Researcher: The target is a DUF961 domain-containing protein from Eubacteriales: MSKLVGFRRFTSKKNGKDYCVAEVVTPFNQRELNAGAVGSKTEQVFMPENQYDLLKTSDIGKELQFDYELSGGRAYLVNVTVK

The binder is a nanobody that starts as: QVQLVESGGGLVQAGGSLRLSCAASGSIYDFHLIGWYRQAPGKQRELVAAIANNGKGLYGDFVKGRFTISRGNAKNTVYLQMNSLSVEDTAVYYCAALRGLGEELYFDYWGQGTQVTVSS

Co-folded model of the target and the binder:
Amino acid sequence: MSKLVGFRRFTSKKNGKDYCVAEVVTPFNQRELNAGAVGSKTEQVFMPENQYDLLKTSDIGKELQFDYELSGGRAYLVNVTVK
Amino acid sequence: QVQLVESGGGLVQAGGSLRLSCAASGSIYDFHLIGWYRQAPGKQRELVAAIANNGKGLYGDFVKGRFTISRGNAKNTVYLQMNSLSVEDTAVYYCAALRGLGEELYFDYWGQGTQVTVSS
């Protein structure tokens, strides 16, 4: 379960391309908690290009769901759903 | 230091079944995807199956329903059940995992591989 805690747009200096990045948190699993983990893990998720306008301020705190596709021997993040 | 160790490869007759195991040095739930690639002699490495941390399985087109990816009760293990094997499934099978969803999506971690040989 990945919970949205922030998002931002930026333009890469390397290639001039616009990106949208979601900041998400995911709970430690029970084994990690038993080993002394505290709080949550954090991750950055580069949004699919067709979903740069998906996230709204009202979505902060909501769960994100990720869908992948396999193509040409590679996995692609192809869809993000706000739950 | 993430380590992936495959086991369960071997020789099997055509039409037979084999189950591959991948043991991770940590929790498999830390990966967005974990699964299996294979490489036959003279061919490029191809993705066989992967399972997302939400439990959704993804399969290459050549699988045609014959293989099933699953997670074990111990939270560090992934299995590939391979049924109806043919000689065309002969390859080295590699466990592989995708940890990050940063700027580039590619599998970051790889096992050493386990040989599967299907005899006619």

Which site are we considering?

Modeller: A surface made mostly of strands, where the target's aromatic and aliphatic Y19, V45, F46, F66, Y68, L70 and L77 lie alongside acidic E43 and D67. Every structure and binding outcome here is computed rather than measured. Numbering is sequential along each chain, without an antibody scheme.

Researcher: What happens to binding when the binder carries D30L+L33Y in CDR1?

Modeller: Binding probably deteriorates. The pair removes a negative charge and adds a bulky ring. Neither this design nor the starting one has a reliable placement on the target, so contacts cannot explain the loss.

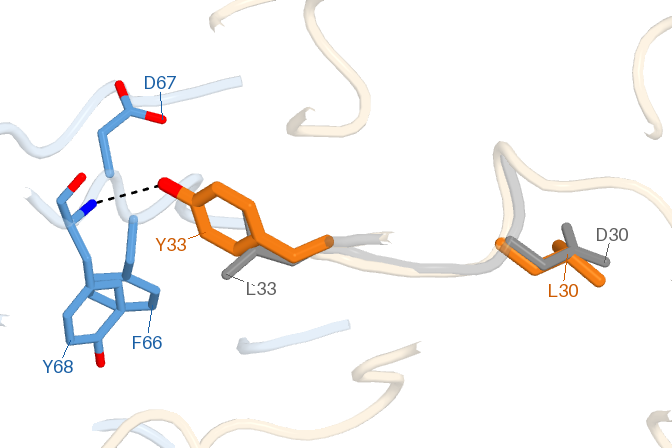
D30L+L33Y is superposed near target F66, D67 and Y68, with old side chains gray, new ones orange and target residues blue. In every panel, a dashed line is a polar contact in that particular model; only those that persist from model to model count as bonds in the text.

Researcher: Tell me whether L101Y, in CDR3, affects binding.

Modeller: It seems to: predicted binding weakens. Tyrosine is larger and more rigid than leucine, but where it would sit is uncertain.

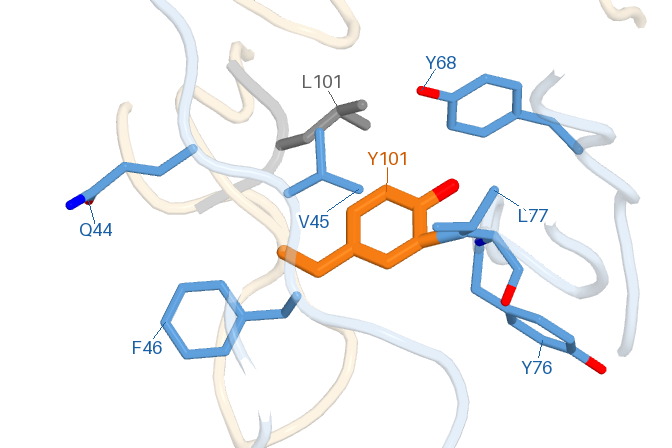
L101Y is shown with target V45, F46 and Y68.

Researcher: Does the CDR3 variant E103P lose affinity?

Modeller: No, predicted affinity is preserved. Proline removes a charge and restricts the backbone, yet the binding mode stays unresolved, and the replacement is not kept.

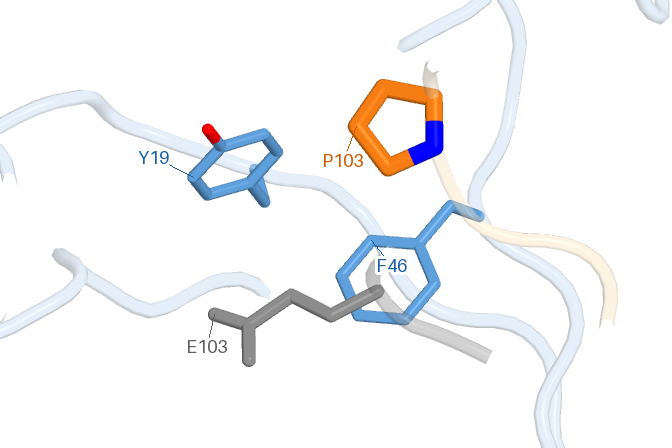
E103P is superposed beside target Y19 and F46.

Researcher: Does L105F, also in CDR3, make the binder stickier?

Modeller: No, less sticky in the prediction. The side chain stays hydrophobic while becoming larger and flatter; there are no trustworthy contacts to say why that hurts.

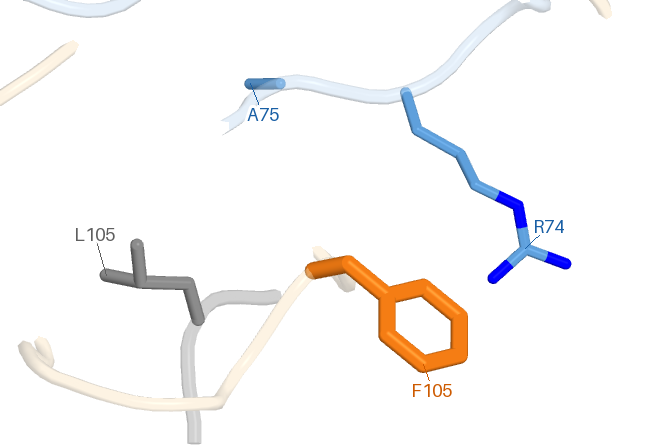
L105F is superposed beside target R74 and A75.

Researcher: Would G102I disrupt binding?

Modeller: Yes, binding is expected to weaken. Isoleucine may deny CDR3 a bend that glycine allows, though that is conjecture without a dependable structure.

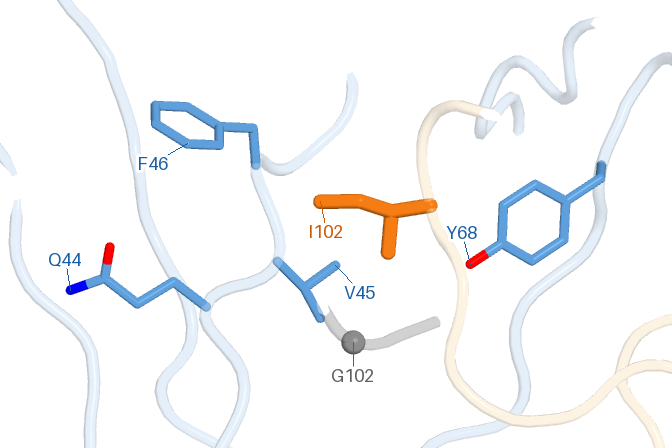
G102I is superposed near target Q44, V45, F46 and Y68.

Researcher: What happens with S27G+L33Q in CDR1?

Modeller: Binding probably deteriorates. Glycine adds flexibility and glutamine makes a hydrophobic position polar. Their effects cannot be separated, and the complex remains uncertain.

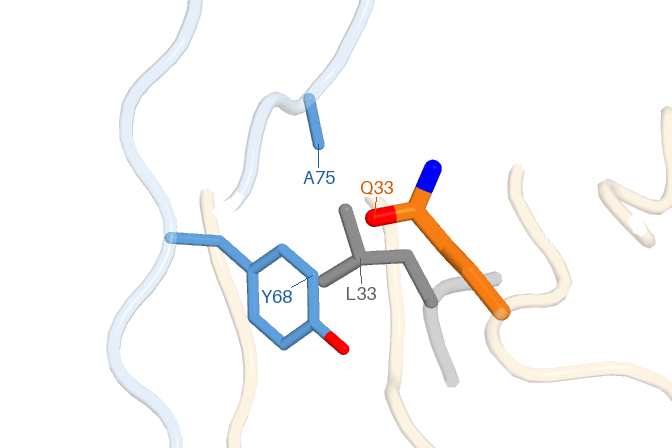
L33Q is shown with target Y68 and A75.

Researcher: Tell me whether H32Q affects binding.

Modeller: It seems to: modelled binding weakens. This CDR1 position stays polar but loses its ring, with no clear contacts to account for the result.

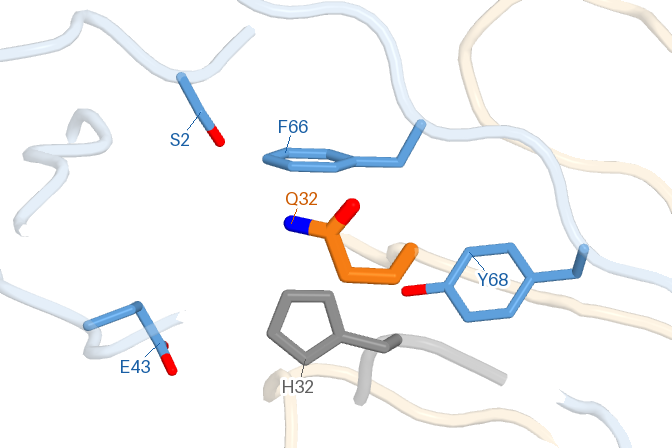
H32Q is shown with target E43, F66 and Y68.

Researcher: Does the CDR2 variant L58M lose affinity?

Modeller: No, predicted affinity holds. Methionine is a flexible hydrophobic residue of similar size, which may make it tolerable. The binder's placement is still unsettled, and leucine stays.

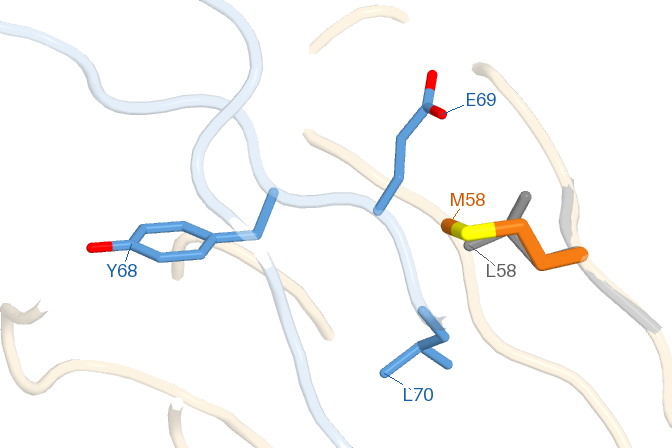
L58M is superposed beside target Y68, E69 and L70.

Researcher: Does L101Y+E103Y make it stickier?

Modeller: No, probably less sticky. CDR3 gains two aromatic rings and loses a charge without finding a defined binding mode. L101Y is unfavorable alone, so E103Y need not be responsible.

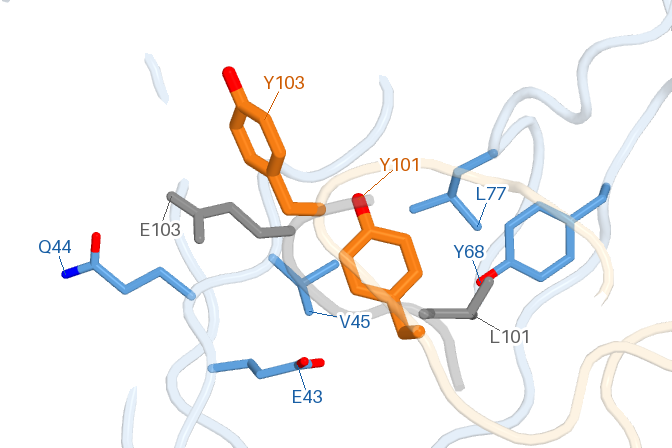
L101Y+E103Y is superposed near target E43, V45 and Y68.

Researcher: Would L101S+G102S disrupt binding?

Modeller: Yes, predicted binding suffers. The serines remove hydrophobic bulk and some backbone freedom from CDR3, but the structure is too uncertain to blame either. The parent sequence remains the starting one.

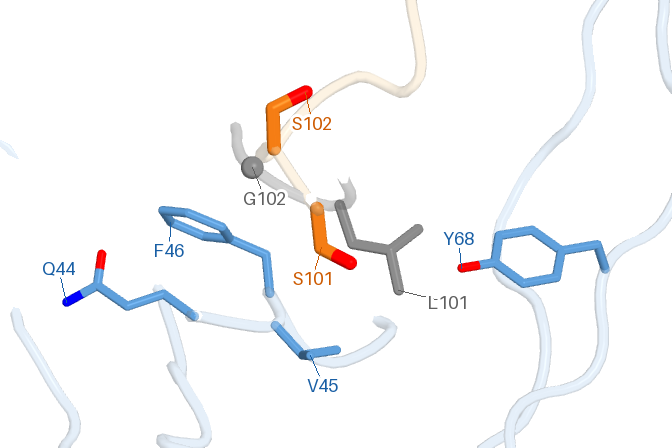
L101S+G102S is shown with target V45, F46 and Y68.

Researcher: What happens with I34V+Y59T, in CDR1 and CDR2?

Modeller: Binding probably improves greatly, and the nanobody now takes a well-defined position. Direct contacts hardly explain it: binder V34 has no consistent target partner, and T59 only grazes target L70. The smaller side chains may let neighboring loops settle, though neither can be credited alone. This becomes the parent sequence.

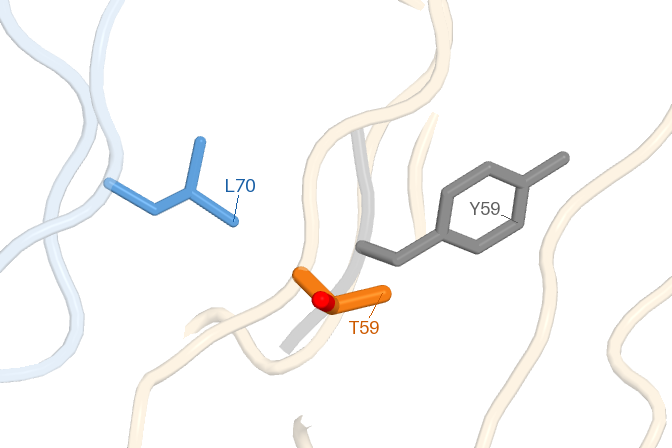
Y59T is shown with target L70.

Researcher: Tell me whether adding L58H+L105N affects binding.

Modeller: It seems to: predicted binding weakens sharply. In the parent sequence, L58 rests against target Y68 and L70, while L105 nestles among target Y68, A75, Y76 and L77. With both made polar, the defined placement disappears, plausibly through lost hydrophobic packing. Both leucines stay.

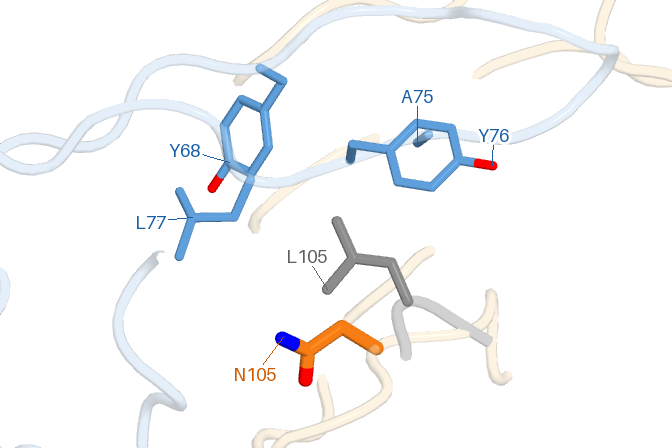
L105N is superposed near target Y68, A75, Y76 and L77.

Researcher: Does the L58I variant lose affinity?

Modeller: Yes, much predicted affinity is lost. Leucine lies against target Y68 and L70, whereas the isoleucine design has no reliable placement. Isoleucine is just as hydrophobic but branches next to the backbone, suggesting that shape matters here.

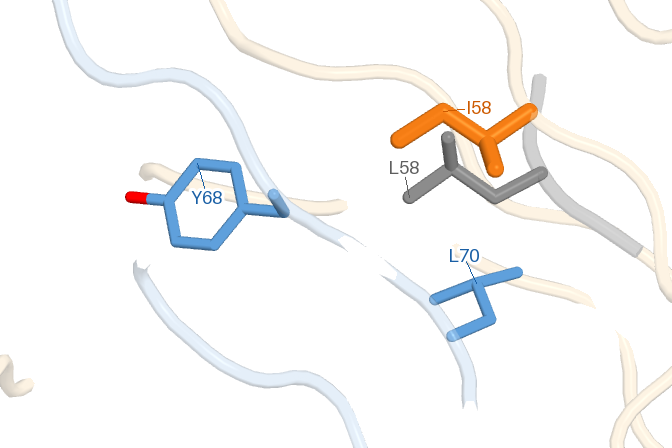
L58I is shown with target Y68 and L70.

Researcher: Does E103V make it stickier?

Modeller: No, it is predicted to be less sticky. Binder E103 lies against target Y19 and F46 and hydrogen-bonds to Y19. Valine keeps only the F46 contact, apparently lacking the reach and polar tip to engage the tyrosine.

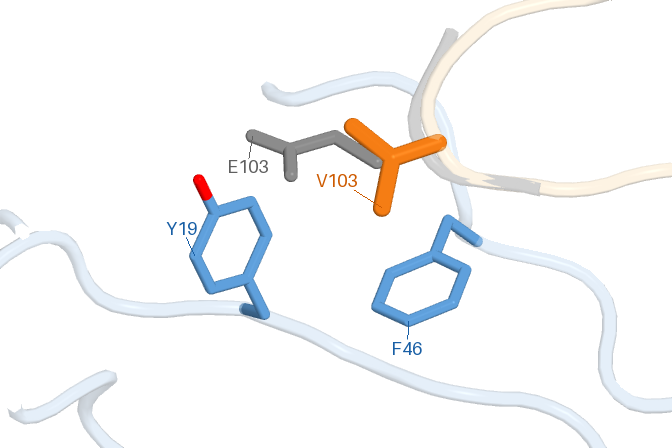
E103V is shown with target Y19 and F46.

Researcher: Would L101R disrupt binding?

Modeller: Yes, severely in the prediction. Binder L101 fits against target V45, F66 and Y68, and its backbone hydrogen-bonds to target E43. Arginine merely brushes target E43 and Q44, and binder A52 also loses contact with target Y68. A long, charged side chain seems ill suited to this hydrophobic patch, despite the nearby acid.

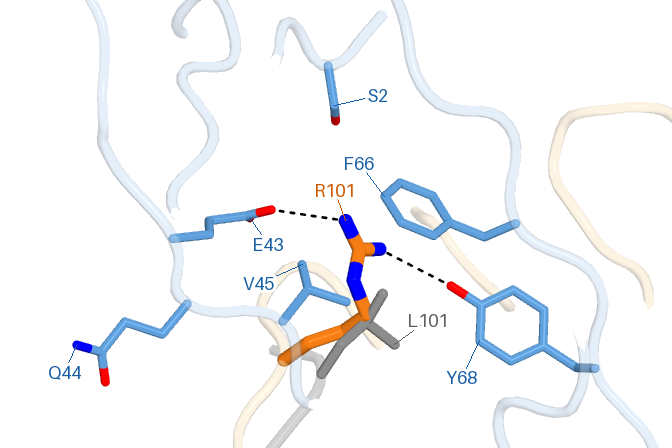
L101R is shown with target E43, Q44, V45, F66 and Y68.

Researcher: What happens with L101N?

Modeller: Binding probably stays level. Asparagine keeps the backbone bond to target E43 and the packing against V45 and Y68, but loses F66. It adds hydrogen bonds to target E43 and Y68, plus a backbone pairing with F46. Meanwhile binder H32 gains contact with target Y68 as binder A52 loses it. The new bonds may offset the lost packing, and the parent sequence keeps leucine.

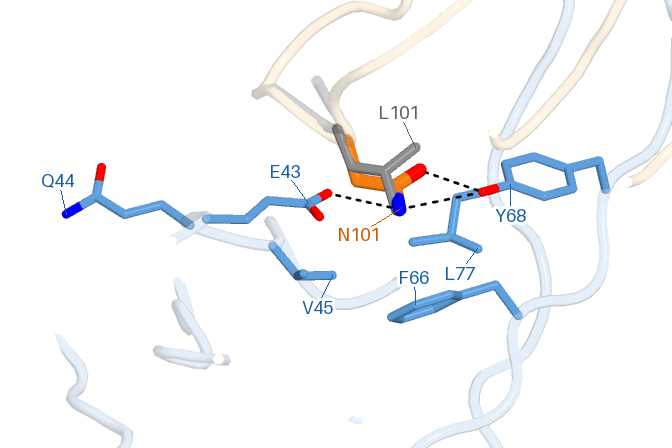
L101N is shown with target E43, V45, F66 and Y68.

Researcher: Tell me whether L58Y affects binding.

Modeller: It seems to: predicted binding improves. Tyrosine retains leucine's contacts with target Y68 and L70, extends the packing to D67, and hydrogen-bonds to D67 and the Y68 backbone. Binder K56 gains a salt bridge to target D67, while binder R99 loses one to target E32. Adding polar bonds without surrendering packing probably explains the gain. The replacement is kept.

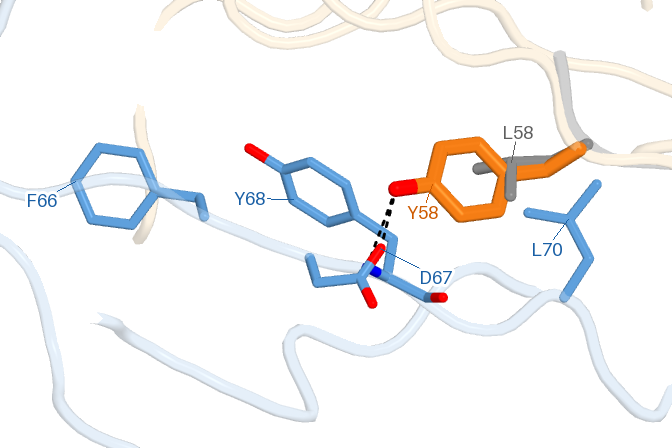
L58Y is shown with target D67, Y68 and L70.

Researcher: Which design is best overall?

Modeller: I34V+L58Y+Y59T, which has a confidently modelled interface and is predicted to bind far better than the start: QVQLVESGGGLVQAGGSLRLSCAASGSIYDFHLVGWYRQAPGKQRELVAAIANNGKGYTGDFVKGRFTISRGNAKNTVYLQMNSLSVEDTAVYYCAALRGLGEELYFDYWGQGTQVTVSS

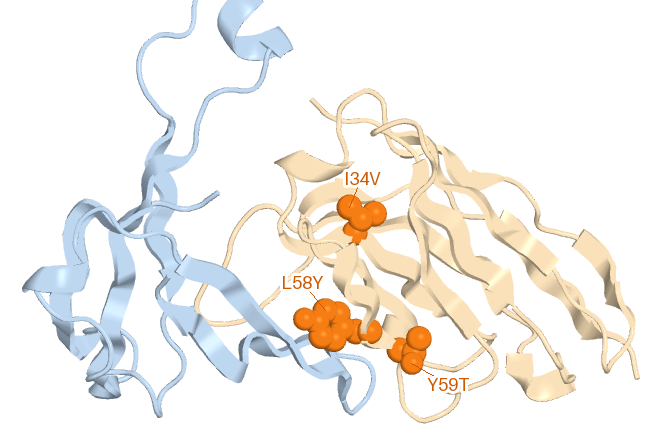
The whole final complex shows the target pale blue, the binder pale orange and the I34V+L58Y+Y59T side chains as orange spheres.

Researcher: What does this target want from a binder?

Modeller: The predictions favor surrounding target Y68 with binder L33, A52, Y58, L101 and L105. Position 58 does best with tyrosine, which both packs and hydrogen-bonds. Position 101 suits a medium-sized side chain, either leucine or asparagine. Glutamate at 103 reaches target Y19, and leucine at 105 covers target A75 to L77. Binder V34 and T59 are best kept together, although they scarcely meet the target.

Around that center, modelled hydrogen bonds join binder D30 to target N29 and binder H32 to target E43, while binder K56 pairs with target D67. Framework L47 rests on target L70, R74 and A75.

The predictions disfavor isoleucine at 58, arginine at 101, valine at 103 and the polar pair L58H+L105N. Extra bulk in CDR3 and the other CDR1 replacements also fare poorly, though that evidence comes from designs with no dependable placement.